Designing an antibody Fv against Nuclear receptor 2C2-associated protein

A loop phenylalanine, ringed by antibody side chains, marks this site on Nuclear receptor 2C2-associated protein. The structures and binding effects described here all come from a model's predictions, and none is measured.

Target sequence: MKNFKCRVSSVQNRAVKMFGSKYMFDNNEETCWSSDQGCPQWVELQSENGEKRISSFSIQFQGGFAGKDCVLEVKSSDSSDIISEPFYPEDVNTLQHFTLKTPKKGETFIFRFISSTDFFGRVVIYKLDVNED

Starting Fv: VH: EVQLVESGAEVKKPGASVKVSCKASGYTFTKFPTTWVRQAPGQGLEWMGWIYAGDGRTNYAQRLQGRVTMTTDTSTSTAYMELRSLRSDDTAVYYCARLVYGFPGNSEEDDEPWGQGTLVTVSS VL: DIQMTQSPSSLSASVGDRVTITCRASQSVRKNVNWYQQKPGKAPKLLISAAYFLQSGVPSRFSGSGSGTDFTLTISSLQPDDFATYYCQQWLNKKFTFGQGTKLEIK

Predicted structure:
């Protein structure tokens, strides 16, 4: 993810070298971010180069560990308001594409997984990709 | 001590139903799914499905869809598996288990208790 | 549902032999495979989780490998306690399907 700094809510057993956030962006289907237990889990993308406008995104979960009730939250530098849009992934292993109802502009983009298809609230992501306008 | 204790052996006629119980102890029953696996004599393991006691969600093997019902009683920490319209090829040992899945490193999930198995014999 | 096919279905071997059992999934299950040992009259025992990870108390002569569709259980130096039936099991999408089993017998 060029020009974004990524943070995540948790990493399973704090094992960053094995399951850290970078494994969502390395184009390697063998590697993933794996969260710890509990809801919610989240991925934060913070722009390093001013505001970005995104129109769509793609997520590849592991089936059985997918976000269920999810929301994209967008925060800009010039407003205290948070713009949000819910999204509802399928519980599958394939890359899923999500088109926003309207493009969202901001500096901080938070993919919040309010619930998970895992009984312990874990989320596993192999790939996360955002599409700028 | 984490344990799963199943009900006793059963002999049934074709067309009948059977309901096997699985009493859990030593862990928070509503936190985990309970899985049912059967094994016909001399055969391999066949996954039947699971039930999550926290909210009652189930997932059944496609081959058994329509004939199996799984339920729980959270007040007694007991899971139940009912198989209907029994045939002779349903003769098997029926296990309940708390299966391990996912990536390792969560200590509470590292133990995988199995029940002792319940023999159900279907014969005319 | 995903099918898991084990090879061989049975195997005769001697104490001290290196044994390899394979499992093939009908579609990619990534690393979502467990290996089980079962002795007659007993419930299965989990040996390896997530293709690679030895369960506590399992001897280091057991190892697992693979990803995607092809998986291997290896016993590096067979011991008398290792004669049993072995199953692979996938857990993708919280559907738990087993291979048909590999019976390992003393030669």

H: and L: mark the antibody's heavy and light chains, and residues without a prefix belong to the target. Numbering is sequential along each chain.

That phenylalanine is F119, touched by H:P33, H:W50, H:Y52, H:R57, H:Y101 and L:K94. Its neighbor F120 meets CDR-H1, while CDR-H3 reaches Q12, F19 and F65. The light chain faces E29, E30, the Q62 to F65 loop and N93. Each variant is built on the current lead, initially the starting Fv, and compared with it.

H:R57M/H:Y101F draws about level in the prediction and is not kept. In CDR-H2, methionine removes a positive charge near K68 but gives up contact with F119. In CDR-H3, phenylalanine still lies against F65 and F119 but lacks the hydroxyl that bonded to D118. That hydrogen bond may be dispensable, or the two replacements may offset each other.

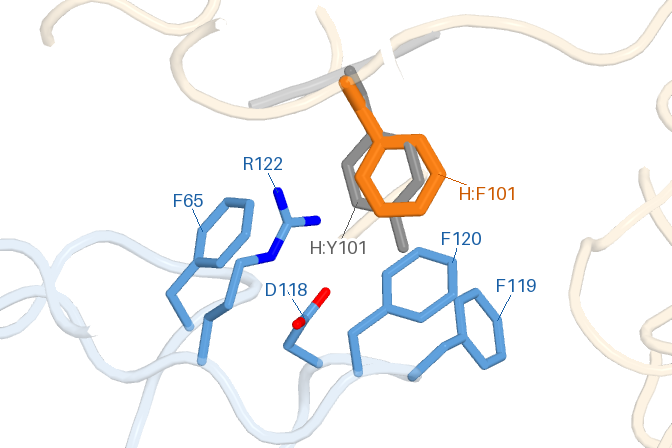
H:Y101F near F65, D118 and F119, with the old side chain gray, the new one orange and target residues blue. The close-ups each come from a single predicted structure, whose polar contacts are dashed; some don't hold up in repeat predictions, and the text doesn't count them.

L:R30K/L:N32G, both in CDR-L1, brings a large predicted gain and becomes the current lead. Lysine keeps arginine's contacts with the E29 backbone and Y126, adds a salt bridge to E29 and touches N93. Glycine surrenders a hydrogen bond to Q62, but the backbone of L:S28 now bonds to N93, and that of L:V29 to Q62 and N93. Removing a side chain may let the loop settle closer, though neither replacement can be credited alone.

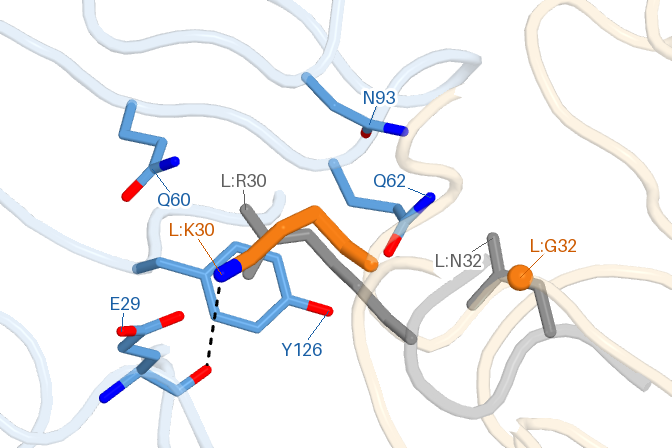
L:R30K/L:N32G beside E29, Q62, N93 and Y126.

H:P33F/L:N93Y comes out far behind in the prediction. The new CDR-H1 phenylalanine touches F119 as proline did, but H:Y101 loses its contact there, which suggests crowding. In CDR-L3, tyrosine trades a hydrogen bond to the D91 backbone for packing against G63, D91 and V92. The lead stays.

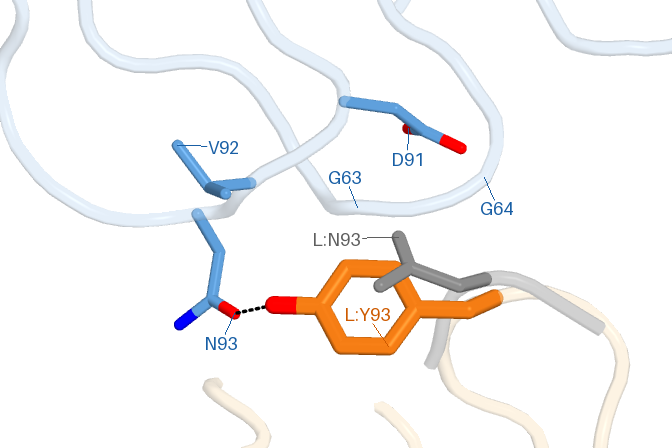
L:N93Y with G63, D91 and V92.

With H:Y101L/H:G105N, the model finds binding less likely, and the pair is dropped. Leucine retains F65 but reaches neither F119 nor D118. Further along CDR-H3, asparagine gains a backbone hydrogen bond to N13 and contact with Q37. These additions apparently fail to cover the loss of the tyrosine's contacts and of the light chain's salt bridges to E29 and E30.

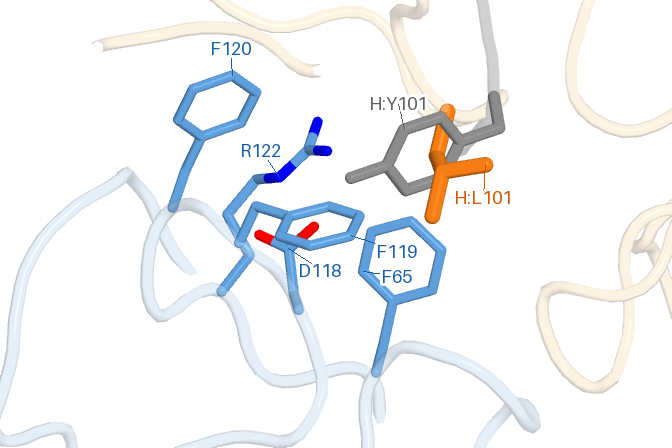
H:Y101L among F65, D118 and F119.

L:L92N is superior by the score and is carried forward. Leucine in CDR-L3 only rested against G63 and N93. Asparagine hydrogen-bonds to Q62, N93 and the G63 backbone, and its own backbone pairs with G64. The inference is that this patch of amides suits a small polar partner better than a hydrocarbon. The gain comes even though L:K30 loses its salt bridge to E29.

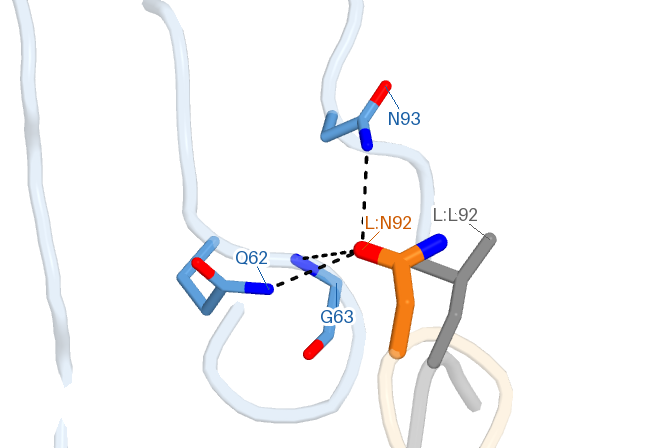
L:L92N facing Q62, G63 and N93.

A large predicted loss follows from H:P33R/L:S28D, so the lead is unchanged. Arginine keeps contact with F119, and aspartate keeps the backbone bond to N93. The visible damage is nearby: H:Y101 leaves F119, and L:N92 loses its bond to the G63 backbone. A long side chain at H:33 may again crowd the F119 cluster, but the aspartate could contribute too.

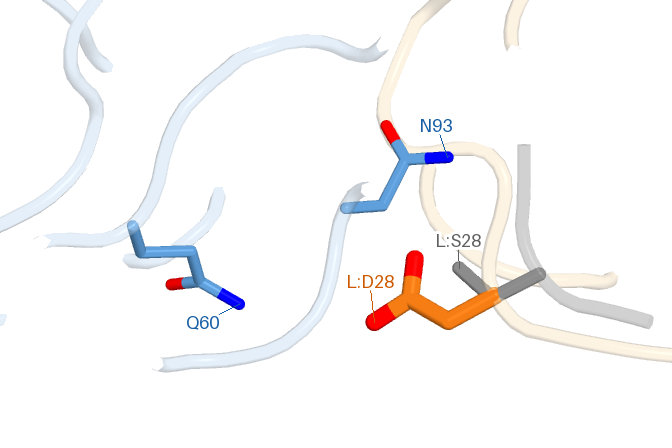
L:S28D next to Q60 and N93.

H:Y101L/L:K30H comes out behind in the prediction and is set aside. This time leucine touches F119 and bonds to R122 through its backbone, but loses F65 and D118. Histidine contacts Q60, N93 and Y126 without lysine's hydrogen bond to the E29 backbone. Leucine seems unable to span both phenylalanines as an aromatic ring does, and histidine may be too short for the E29 bond.

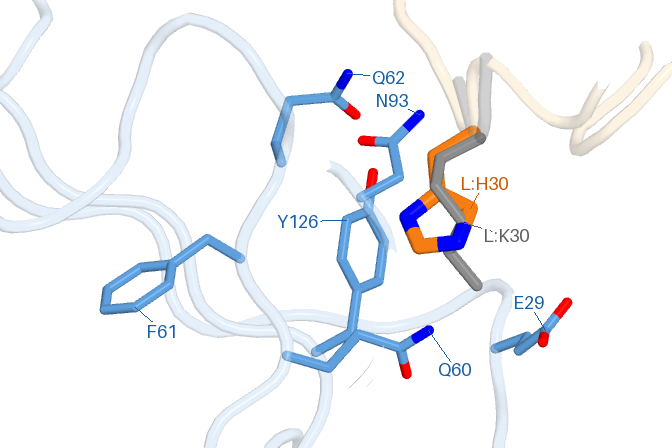
L:K30H with E29, Q60, N93 and Y126.

H:P33G/L:K94V is much less likely to bind, by the model, and is discarded. Glycine leaves little against F119. Valine in CDR-L3 only grazes G64 and D91, and it cannot supply lysine's hydrogen bond to the T117 backbone. H:E109 also loses Q37 and F120. Both replacements thin the interface around the F119 loop, a plausible cause of the loss.

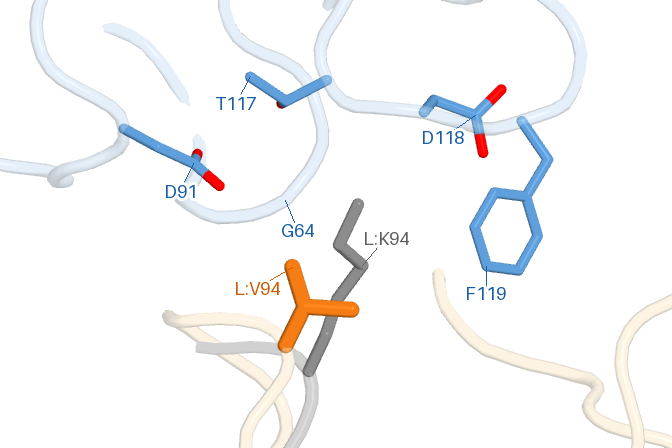
L:K94V near G64, D91, T117 and F119.

For H:G105S/L:V29P the prediction hardly moves, and the lead holds. Serine loses the backbone bond that glycine makes to N13 in the current lead, while proline preserves the one from L:29 to Q62. New hydrogen bonds to Y126 and D91 appear as L:N92 loses those to G63 and G64, so the changes may roughly cancel.

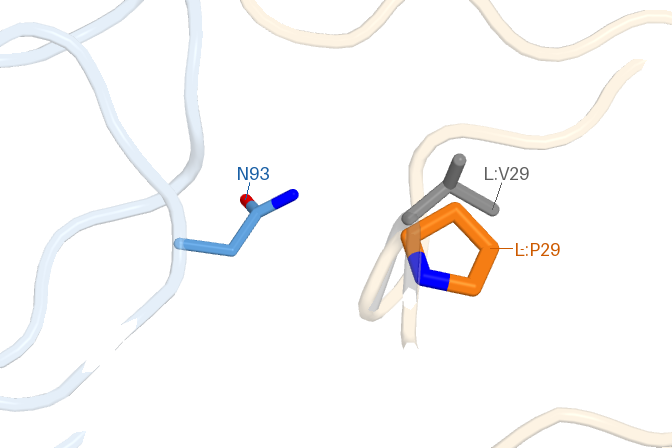
L:V29P close to N93.

H:W50I/H:Y101L is far inferior by the score and goes no further. Tryptophan in CDR-H2 lay against F119, whereas isoleucine makes no consistent contact with the target. Leucine holds F65 and a backbone bond to R122 but misses F119 and D118. F119 thus loses two aromatic partners at once, and smaller aliphatic side chains appear to be poor substitutes.

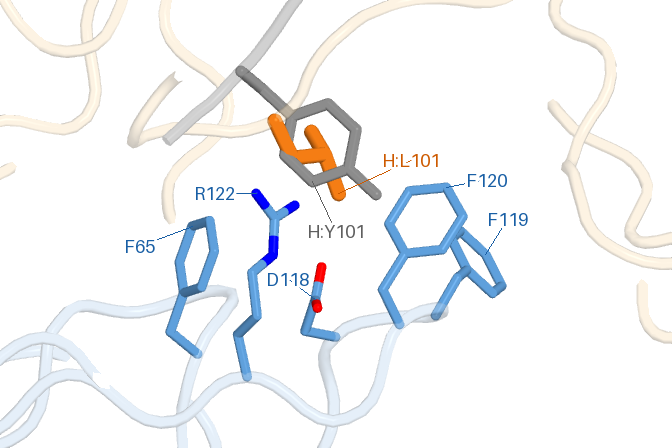
H:Y101L with F65, D118, F119 and R122.

H:Y101M/L:N92Y gives a large predicted loss and is not adopted. Methionine, like the leucine just tried, keeps F65 and bonds to R122 through its backbone while losing F119 and D118. Tyrosine at L:92 lies against G63, V92 and N93 and retains the backbone pairing with G64, but the hydrogen bonds to Q62, G63 and N93 are gone. Bulk probably cannot stand in for that polar network.

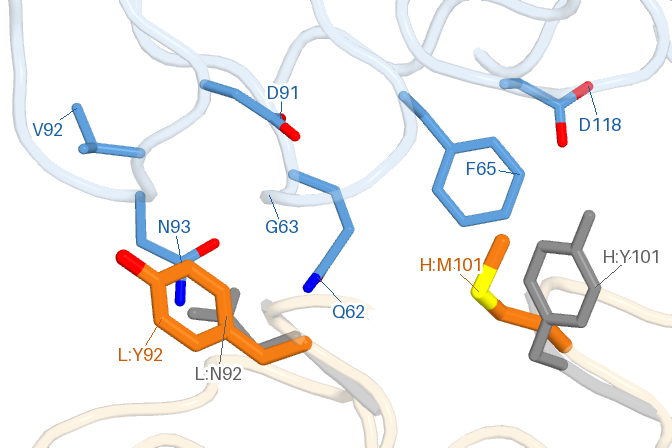
L:N92Y/H:Y101M with Q62, G63, F65, N93 and D118.

L:S28T falls far behind in the prediction, leaving the lead in place. Serine's backbone bond to N93 disappears, and threonine sits against E30 instead. L:V29 loses its bond to Q62, and L:K30 lets go of the E29 backbone and N93. One added methyl group seems enough to move CDR-L1 out of register, and a few new heavy-chain contacts do not compensate.

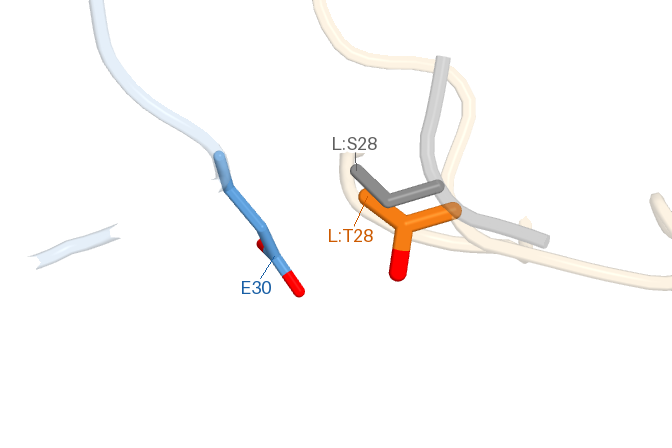
L:S28T beside E30, with the old binder superimposed on the new pose.

H:G105L/L:N92D is more likely to bind, by the model, and takes over as the current lead. Leucine keeps glycine's backbone bond to N13. Aspartate preserves asparagine's hydrogen bonds and adds packing against N93, while the L:K31 backbone gains a bond to Y126. A carboxylate may accept hydrogen bonds from these amides more strongly, but the contacts change too little to say which replacement matters.

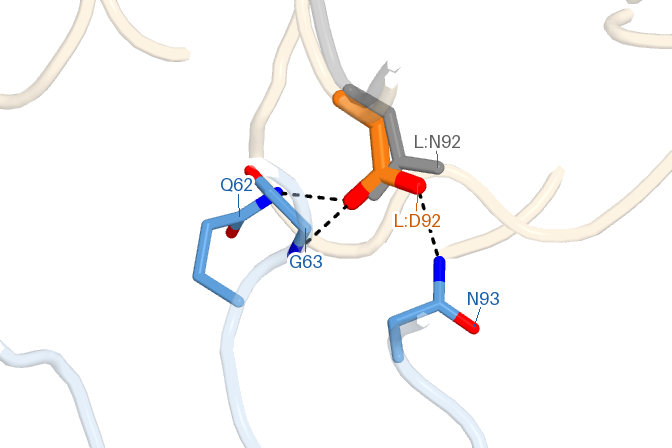
L:N92D facing Q62, G63 and N93.

The score rates L:S28V/L:K94D as far inferior, and it is dropped. Valine loses the bond to N93 and finds no lasting partner. Aspartate gives up G64 and the T117 backbone and, although it bonds to the F119 backbone, puts a negative charge near D118. The Fv shifts on the target, with H:Y52 moving from F119 to F120. Charge repulsion and a disturbed CDR-L1 are both plausible causes.

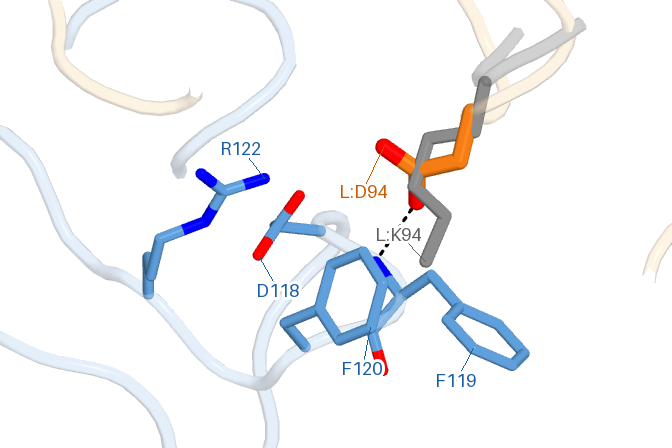
L:K94D near D118, F119 and F120, with the old binder superimposed on the new pose.

H:P33Y/H:Y52L yields a large predicted loss, and the lead remains. Tyrosine at H:33 touches both F119 and F120, and leucine in CDR-H2 still meets F119. However, H:K31 loses F120 and H:Y101 loses F119. As with phenylalanine and arginine at H:33, the larger residue seems to displace its neighbors, though losing the H:52 ring may also matter.

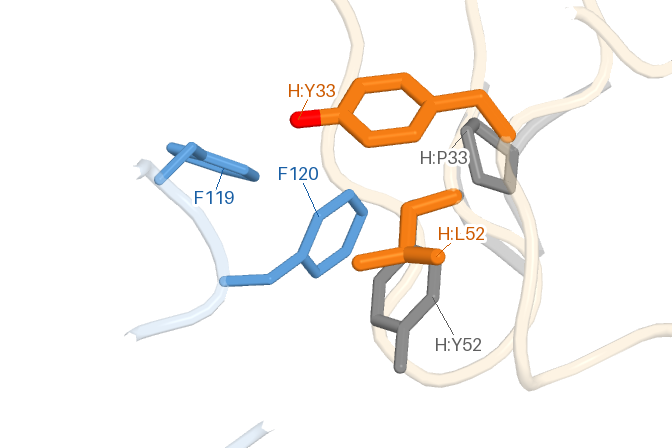
H:P33Y/H:Y52L against F119 and F120, with the old binder superimposed on the new pose.

H:W50V/L:S28G comes out well behind the lead in the prediction and is not kept. Valine, like isoleucine, fails to reach F119. Glycine loses the N93 bond and only brushes E30. CDR-H3 also loses hydrogen bonds to D118 and Q12. If glycine shares the blame, avoiding bulk at L:28 is not enough, and serine may help set the loop's shape.

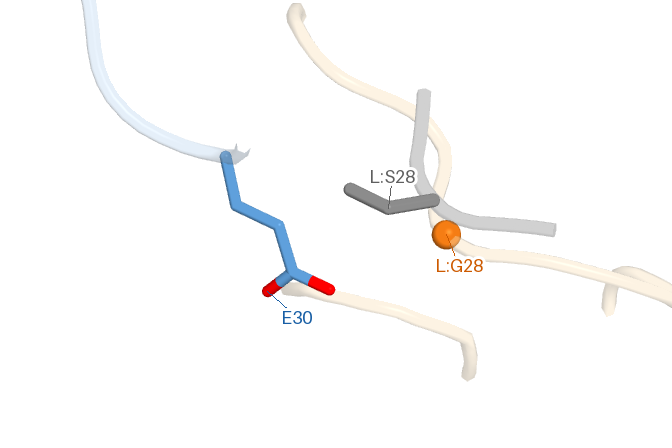
L:S28G near E30, with the old binder superimposed on the new pose.

By the model, L:S28T/L:F53Y is far less likely to bind, and it is set aside. Threonine again exchanges the N93 bond for contact with E30. In CDR-L2, tyrosine keeps little of phenylalanine's contact with M18, and L:D92 loses its backbone pairing with G64. Since L:S28T alone gave a large predicted loss earlier, the tyrosine's share is unclear.

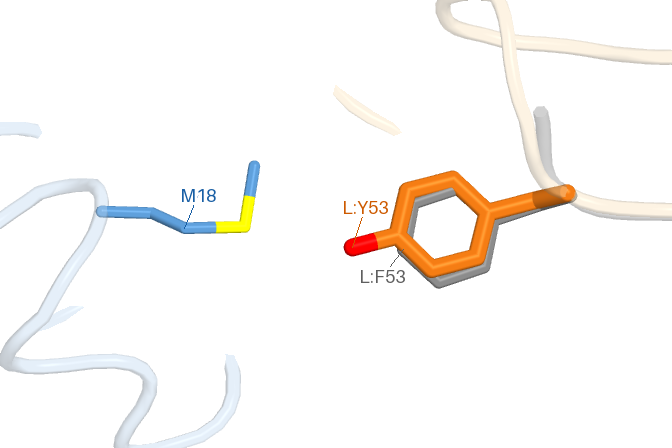
L:F53Y beside M18, with the old binder superimposed on the new pose.

The best design overall carries H:G105L/L:R30K/L:N32G/L:L92D. It comes out far ahead of the starting Fv in the prediction, and the model is confident about its interface.

Final Fv: VH: EVQLVESGAEVKKPGASVKVSCKASGYTFTKFPTTWVRQAPGQGLEWMGWIYAGDGRTNYAQRLQGRVTMTTDTSTSTAYMELRSLRSDDTAVYYCARLVYGFPLNSEEDDEPWGQGTLVTVSS VL: DIQMTQSPSSLSASVGDRVTITCRASQSVKKGVNWYQQKPGKAPKLLISAAYFLQSGVPSRFSGSGSGTDFTLTISSLQPDDFATYYCQQWDNKKFTFGQGTKLEIK

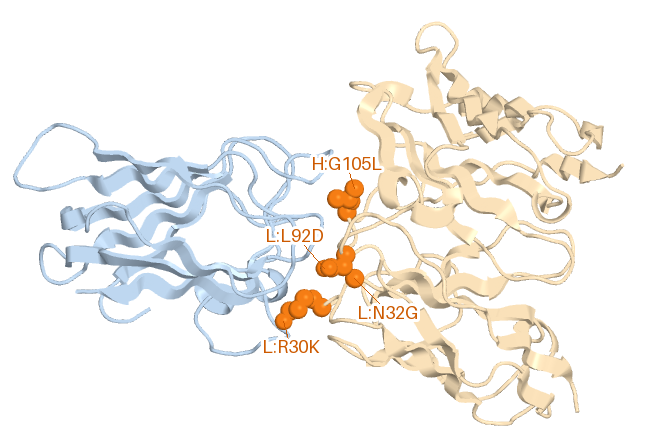
The whole final complex, with the target pale blue, the binder pale orange and side chains that differ from the start as orange spheres.

The predictions favor an aromatic enclosure for F119: H:W50, H:Y52 and a ring at H:101 that also reaches F65, with compact proline at H:33. Variants with aliphatic residues in place of those rings, or with a larger residue or glycine at H:33, all fall behind, though each carries a second replacement. Around this core, the best design keeps H:K31 and H:F32 against F120, H:F103 against F19, C32 and V124, and CDR-H3 backbone bonds to Q12 and N13. H:105 appears to tolerate varied side chains.

On the light chain, the predictions favor precise polar contacts. L:92 is best filled by aspartate or asparagine, bonding to Q62, G63 and N93, rather than by a bulky hydrophobic residue. CDR-L1 does best with serine at L:28 and with lysine at L:30 paired with glycine at L:32, which leaves its backbone bonded to Q62 and N93 and L:K31 paired with E30. Lysine suits L:94, where it reaches the T117 backbone. The changes to avoid, by the model, are threonine at L:28 and, less certainly, other replacements there, a short or acidic residue at L:94, and anything that crowds or strips the packing around F119.